# Mutating a nanobody against a plant SWIB/MDM2 domain

The target is the SWIB/MDM2 domain of Arabidopsis thaliana zinc finger CCCH domain-containing protein 19.

Target sequence: SDETMEWASKELLDLVVHMRRGDRSFLPMLEVQTLLLAYIKRYNLRDPRRKSQVICDSRLQNLFGKSHVGHFEMLNLLDSHFLK

Starting nanobody: QVQLQESGGGLVQAGGSLRLSCTTSGFTSNNYLVSWFRQAPGEEREFVGAILSSDGDTDYADSVKGRFTISRDNAKNTFYLQMNSLKTEDTAVYYCAARRVIPLDSLLLAGPLYWGQGTQVTVSS

Here is the predicted structure of the unmutated complex.
């Protein structure tokens, strides 16, 4: 579909579709945060030496533009990925 | 209603220091995340750092770690961004912002994001 008509950026939709088995329906911010934390847990992306830090895989690096992000840093960055 | 106002911006030479203030009102609890962002002309807004109002725990972007410190003066409802060892790359409009934290195990961010109006920091060589 036309990405200018979607509720979220391409990068966020990629995460959502991945975790929801193809479902790209709108999710409110709290549900996206929960889904992101579930993703991080599923792929064991927390830095074991500093658990407030996330070591981004390729998908999260596309989403956040960084190889490492803090917990609150990444949640704050989600706002710019909501287009509606 | 949550309101934030930044102050303390200005012109400073590279290597210098500057302290920004964010005066807050309308917080209904101690469960807010206060964040600093910056935006240079023609660029996207960049996360600088944040402080959890309940316990003072902080987090910083890699580009500012070791140079910037966020603190709070609860008696004045004021949050500070102390900027040391400034570089020309730090030139930007700096914004403080606040968002409610759900203080359960996950520490989720809820509700609207409230923004200040911004304060200009210019670092000259």
């Amino acid at each position: 579909s036309d990405e200018t008509m979607e509720w979220a950026s391409k990068e966020l939709l990629d995460l959502v579709v991945h975790m929801r088995r193809g479902d790209r329906s709108f999710l409110p911010m709290l549900e996206v945060q929960t889904l992101l934390l579930a993703y991080i847990k599923r792929y064991n992306l927390r830095d074991p030496r500093r658990k407030s830090q996330v070591i981004c895989d390729s998908r999260l690096q596309n989403l956040f533009g960084k190889s490492h992000v803090g917990h609150f840093e990444m949640l704050n960055l989600l706002d710019s990925h909501f287009l509606k | 209603q949550v309101q934030l106002q930044e102050s303390g911006g200005g012109l400073v030479q590279a290597g210098g220091s500057l302290r920004l203030s964010c005066t807050t009102s309308g917080f209904t609890s101690n469960n807010y995340l206060v964040s600093w962002f910056r935006q240079a002309p023609g660029e996207e807004r960049e996360f600088v750092g944040a402080i959890l109002s309940s316990d003072g725990d902080t987090d910083y972007a890699d580009s500012v770690k070791g140079r910037f410190t966020i603190s709070r003066d609860n008696a004045k409802n004021t949050f500070y961004l102390q900027m040391n060892s400034l570089k020309t790359e730090d030139t930007a409009v700096y914004y403080c912002a606040a968002r409610r934290v759900i203080p359960l195990d996950s520490l989720l961010l809820a509700g609207p994001l409230y923004w200040g109006q911004g304060t200009q920091v210019t670092v000259s060589s």

However plausible they seem, all structures and binding effects here are predictions, not measurements.

## Step 1: R99H and S106H

In the binder's CDR3, R99 forms a salt bridge with target D79, and S106 grazes target L37 and H71. How do two histidines fare?

Prediction: The pair is predicted to be harmless, and the starting design remains the reference for comparison. The D79 bridge and binder S35's hydrogen bond disappear, but new salt bridges to target K41 and K66 may compensate.

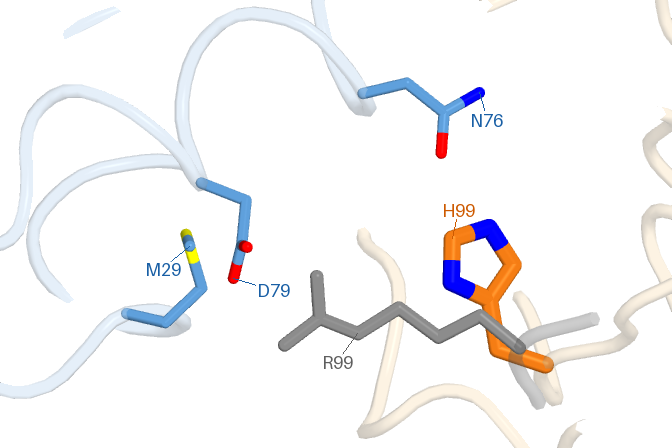
R99H near target M29, N76 and D79, with the old side chain gray, the new one orange and target residues blue. These views use one predicted model apiece and draw its polar contacts as dashes; some don't hold up in repeat predictions, and the text doesn't count them.

## Step 2: S35H and D59L

Binder S35 in CDR1 hydrogen-bonds to target N76, while D59 in CDR2 lies near the target's similarly charged E73. What follows from replacing both?

Prediction: The design ranks far worse and is dropped. No reliable pose emerges, so the contacts cannot show which mutation is responsible.

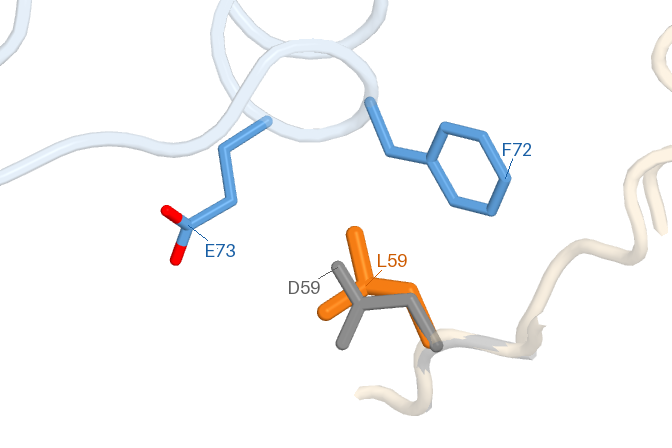
D59L near target F72 and E73, with the old binder overlaid on the new pose.

## Step 3: S53A, D57R and P112K

Binder S53 and D57 in CDR2 and P112 in CDR3 make no lasting target contact. Does changing them matter?

Prediction: The trio ranks better and becomes the reference. The new residues also lack stable contacts, so altered charge or loop shape is only a possible explanation.

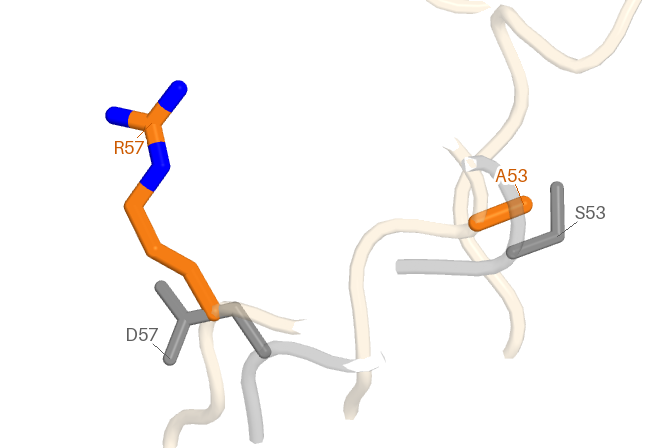
D57R and S53A, with no target residue close enough to draw.

## Step 4: D55N, S106N and L107P

Binder S106 and L107 make backbone hydrogen bonds to target H71, and L107 rests against target F72. D55 in CDR2 has no regular partner. What do these mutations do?

Prediction: The design probably ranks worse and is set aside. Both bonds vanish, and P107 meets target L37 instead of F72. Proline's rigid backbone may suit this stretch poorly.

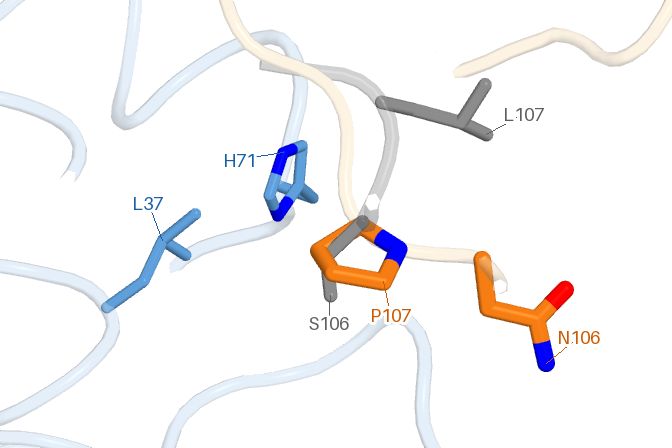
L107P and S106N near target L37 and H71, with the old binder overlaid on the new pose.

## Step 5: D55N and I102V

Binder I102 in CDR3 leans on target L30, while D55 stays off the interface. How does this pair compare?

Prediction: It is disfavored by the calculation and discarded. V102 loses target L30, although CDR3 gains contacts with target R46. Shorter reach may matter in this particular loop, but D55N could also be responsible.

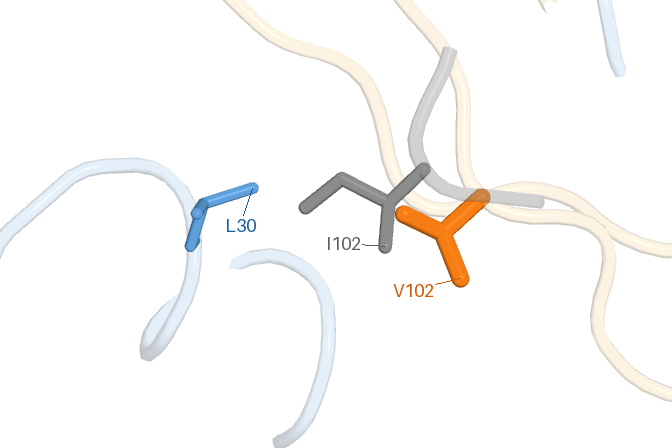
I102V beside target L30.

## Step 6: K112P and L113R

In the binder's CDR3, K112 has no stable contact and L113 brushes target D79. What happens with proline and arginine?

Prediction: The design ranks far worse and is rejected, even though R113 forms a salt bridge with target D79. P112 makes no lasting contact, but may constrain the loop unfavorably.

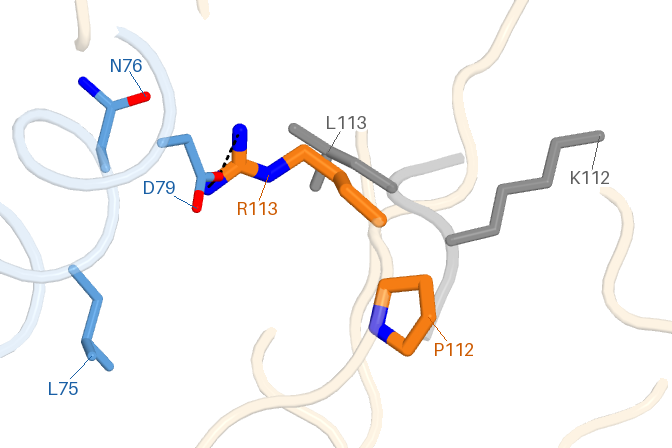
L113R and K112P near target L75, N76 and D79.

## Step 7: D59N and I102L

Binder D59 now sits against target G70 and F72 and hydrogen-bonds to the backbone of H71, F72 and E73. Binder I102 touches target L30. Do similar side chains change the ranking?

Prediction: The pair is predicted to be harmless, and the reference stands. N59 keeps everything except the E73 bond, and L102 still reaches target L30, which likely explains the tolerance.

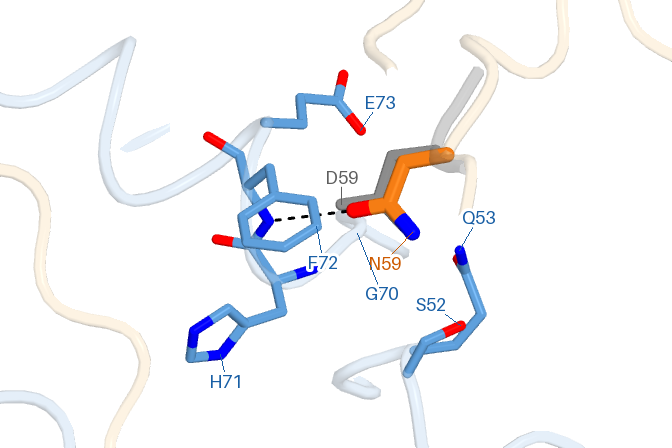
D59N near target G70, H71, F72 and E73.

## Step 8: S106N and L113R

Binder S106 has a backbone hydrogen bond to target H71, and L113 just reaches target D79. How does this combination rank?

Prediction: It ranks worse and is not kept. R113 engages target N76 and D79, but N106 gives up the H71 bond and merely grazes target R46. That loss may outweigh the gain.

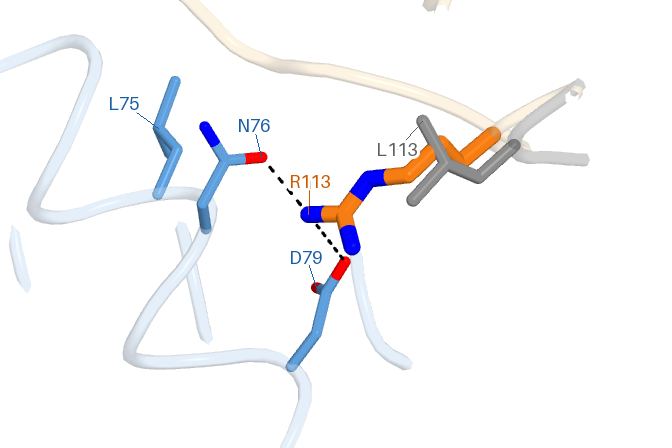
L113R near target L75, N76 and D79.

## Step 9: D59Y, I102M and S106H

Binder D59 bonds to the target backbone at H71 through E73, I102 contacts target L30, and S106 bonds to target H71. What if all three change?

Prediction: The set is predicted to be very harmful and is dropped. The pose shifts and those contacts go, as does framework packing by binder F37 and F47. Y59 still touches target F72 but may be too bulky here.

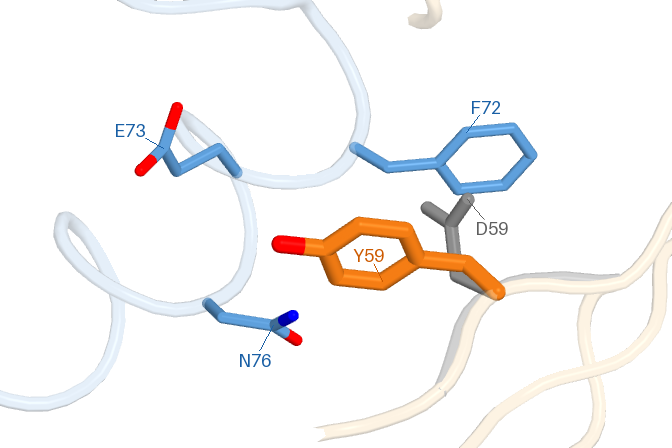
D59Y near target F72, E73 and N76, with the old binder overlaid on the new pose.

## Step 10: T58K and L113R

Binder T58 in CDR2 has no consistent target partner, and L113 skims target D79. What do two added positive charges do?

Prediction: The design ranks slightly better and becomes the reference. R113 hydrogen-bonds to target N76 and pairs with acidic D79, while K58 remains unengaged. Those bonds plausibly help, though steps 6 and 8 show that they guarantee no overall gain.

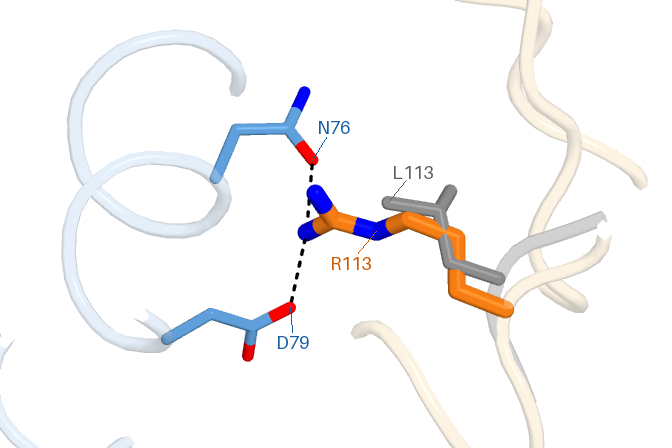
L113R beside target N76 and D79.

## Step 11: L33D, D59T and R113H

Binder L33 in CDR1 lies against target F72, D59 bonds to the target backbone there, and R113 holds target N76 and D79. How do the replacements fare?

Prediction: They are strongly disfavored by the calculation and discarded. No dependable pose emerges. A charge beside the aromatic ring of target F72 could be costly, but no mutation is isolated.

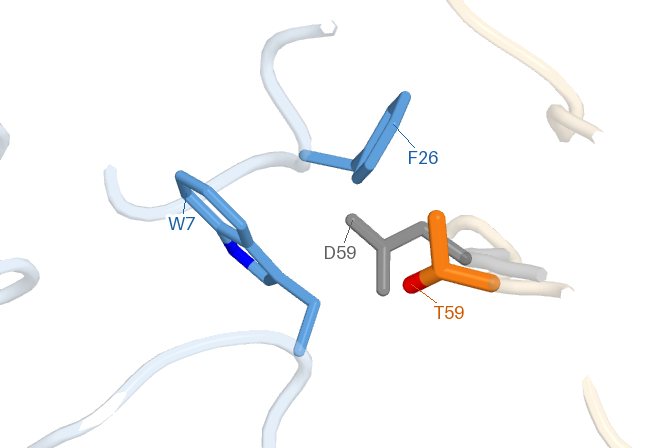
D59T with target W7 and F26, with the old binder overlaid on the new pose.

## Step 12: S106H, L107F and L108F

Binder S106 and L107 bond to target H71, L107 touches target F72, and L108 covers target L30 and Q33. What is the effect of three rings?

Prediction: The design ranks worse, so the reference stays. F107 gains broad contacts, including target L37 and M74, and F108 meets target H71 and L75. However, the pose shifts and binder S35, F37 and F47 lose contacts, suggesting that the bulk displaces the nanobody.

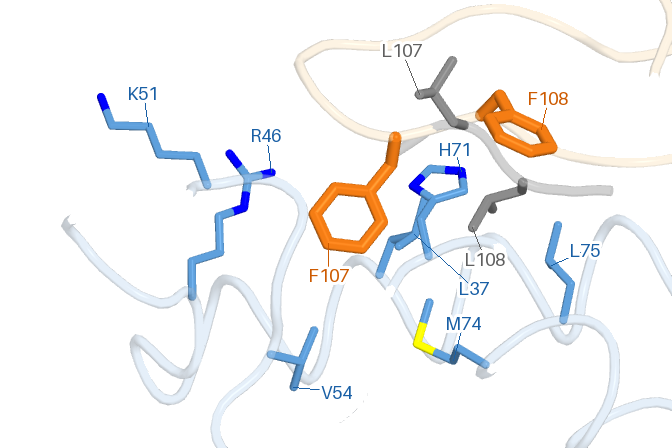
L107F and L108F near target L37, H71, M74 and L75, with the old binder overlaid on the new pose.

## Step 13: R100S and L107R

In the binder's CDR3, R100 lacks a stable contact, while L107 engages target H71 and F72. What does relocating the arginine do?

Prediction: The pair is predicted to be very harmful and is rejected. R107 trades both partners for target L37, and binder D59 loses its bond to target H71. A long, charged side chain seems ill suited to replace leucine's nonpolar packing.

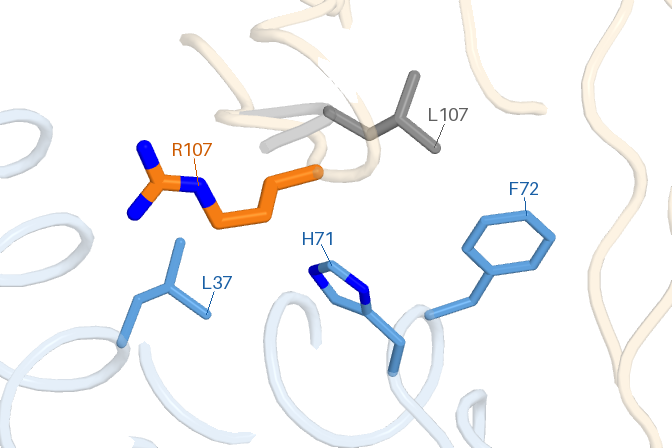
L107R near target L37, H71 and F72.

## Step 14: I102V and P103G

Binder I102 rests on target L30, and neighboring P103 makes no lasting contact. How do smaller residues compare?

Prediction: The pair is predicted to be helpful and enters the reference. V102 only brushes target L30, while binder L108 gains target L37. Since valine also appears in the disfavored step 5, glycine's flexibility may be what lets the loop settle.

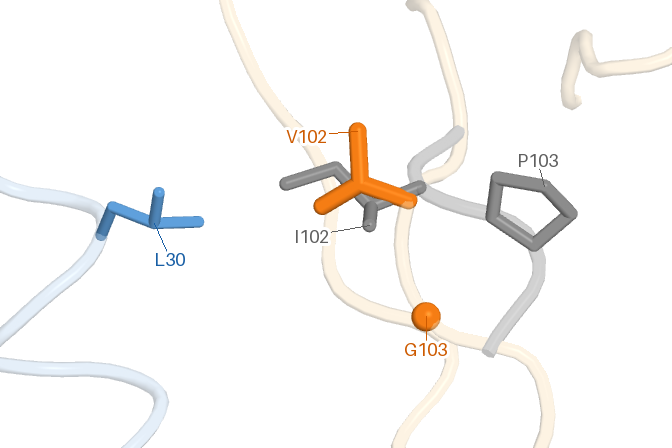
I102V and P103G near target L30.

## Step 15: D59M, R99K and L109Q

Binder D59 bonds to the target backbone, and R99 pairs with target D79. Binder L109 nestles against target L75 and N76, with a backbone hydrogen bond to Q33. What results from changing them together?

Prediction: The design ranks far worse and is dropped. It cannot be placed reliably, so lost polar bonds at position 59 or nonpolar packing at 109 remain guesses.

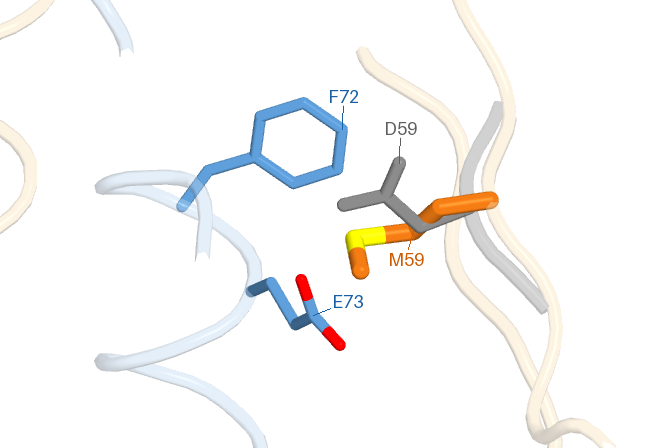
D59M near target F72 and E73, with the old binder overlaid on the new pose.

## Step 16: R57D, G103P and D105N

None of binder R57, G103 and D105 consistently touches the target. What do two reversions and an amide do?

Prediction: The design ranks worse and is set aside. D57 grazes target F72, while binder L52, S106 and L108 lose contacts with target F72, H71 and L37, respectively. Renewed stiffness in CDR3 may contribute.

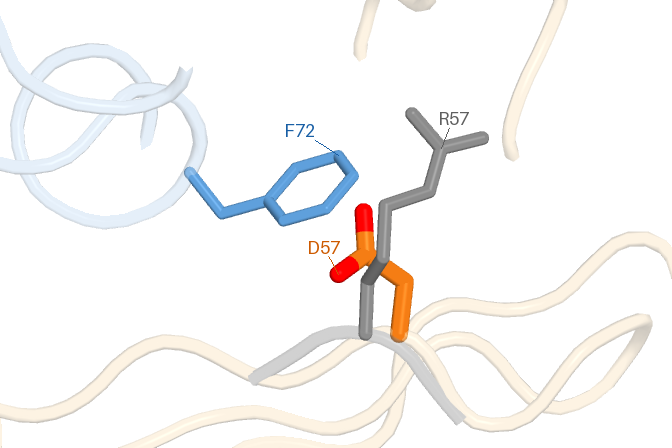
R57D near target F72.

## Step 17: L52V and S106F

Binder L52 in CDR2 contacts target F72, and S106 bonds to target H71. What if one shrinks and the other grows?

Prediction: The pair is predicted to be harmless, leaving the reference unchanged. V52 retains target F72. F106 lies against target R46, K51 and H71, perhaps offsetting the lost hydrogen bond and binder L109's lost contact with target N76.

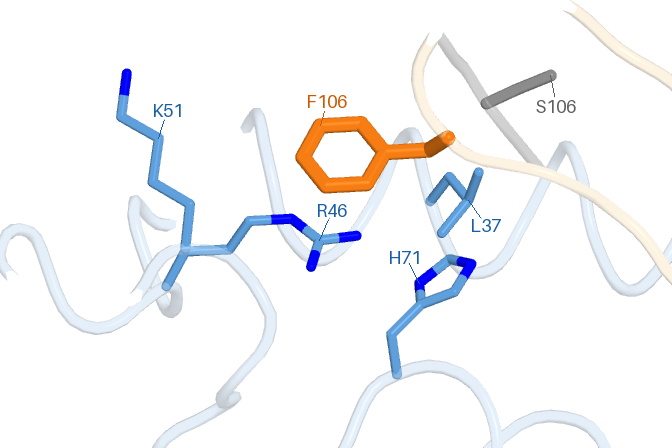
S106F near target L37, R46, K51 and H71.

## The resulting design

The best design comes from step 14 and ranks far better than the start. It carries S53A, D57R, T58K, I102V, P103G, P112K and L113R.

Final sequence: QVQLQESGGGLVQAGGSLRLSCTTSGFTSNNYLVSWFRQAPGEEREFVGAILASDGRKDYADSVKGRFTISRDNAKNTFYLQMNSLKTEDTAVYYCAARRVVGLDSLLLAGKRYWGQGTQVTVSS

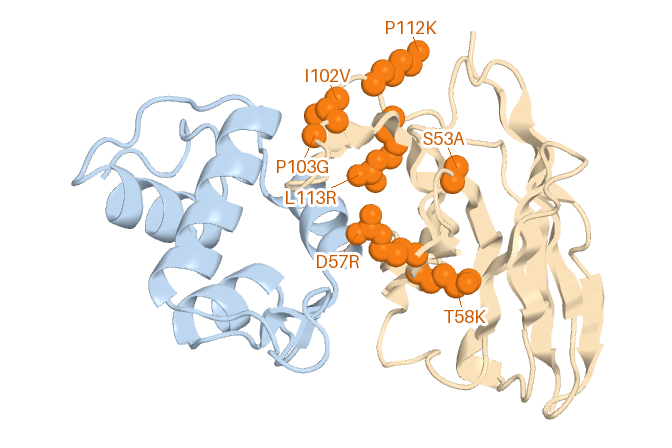
The final complex, with the target pale blue, the binder pale orange and side chains that differ from the start as orange spheres.

## What this target wants

The predictions favor nonpolar side chains at binder positions 33, 52 and 107 around target F72. They keep leucines at 108 and 109 against target L30, L37 and L75, and backbone hydrogen bonds from CDR3 to target H71 and Q33.

Among polar contacts, they favor aspartate or asparagine at binder position 59, facing the target backbone at H71 and F72. Binder S35 and R113 bond to target N76, with framework F37 and F47 packed alongside. Arginines at 99 and 113 complement target D79, though R99 appears replaceable. Position 106 can tolerate rings, and the favored combinations replace the prolines at 103 and 112.

The calculation disfavors designs with other tested residues at 59, with proline, phenylalanine or arginine at 107, or with polar replacements at 33 and 109. Because mutations always come in groups, each single-position preference is an inference.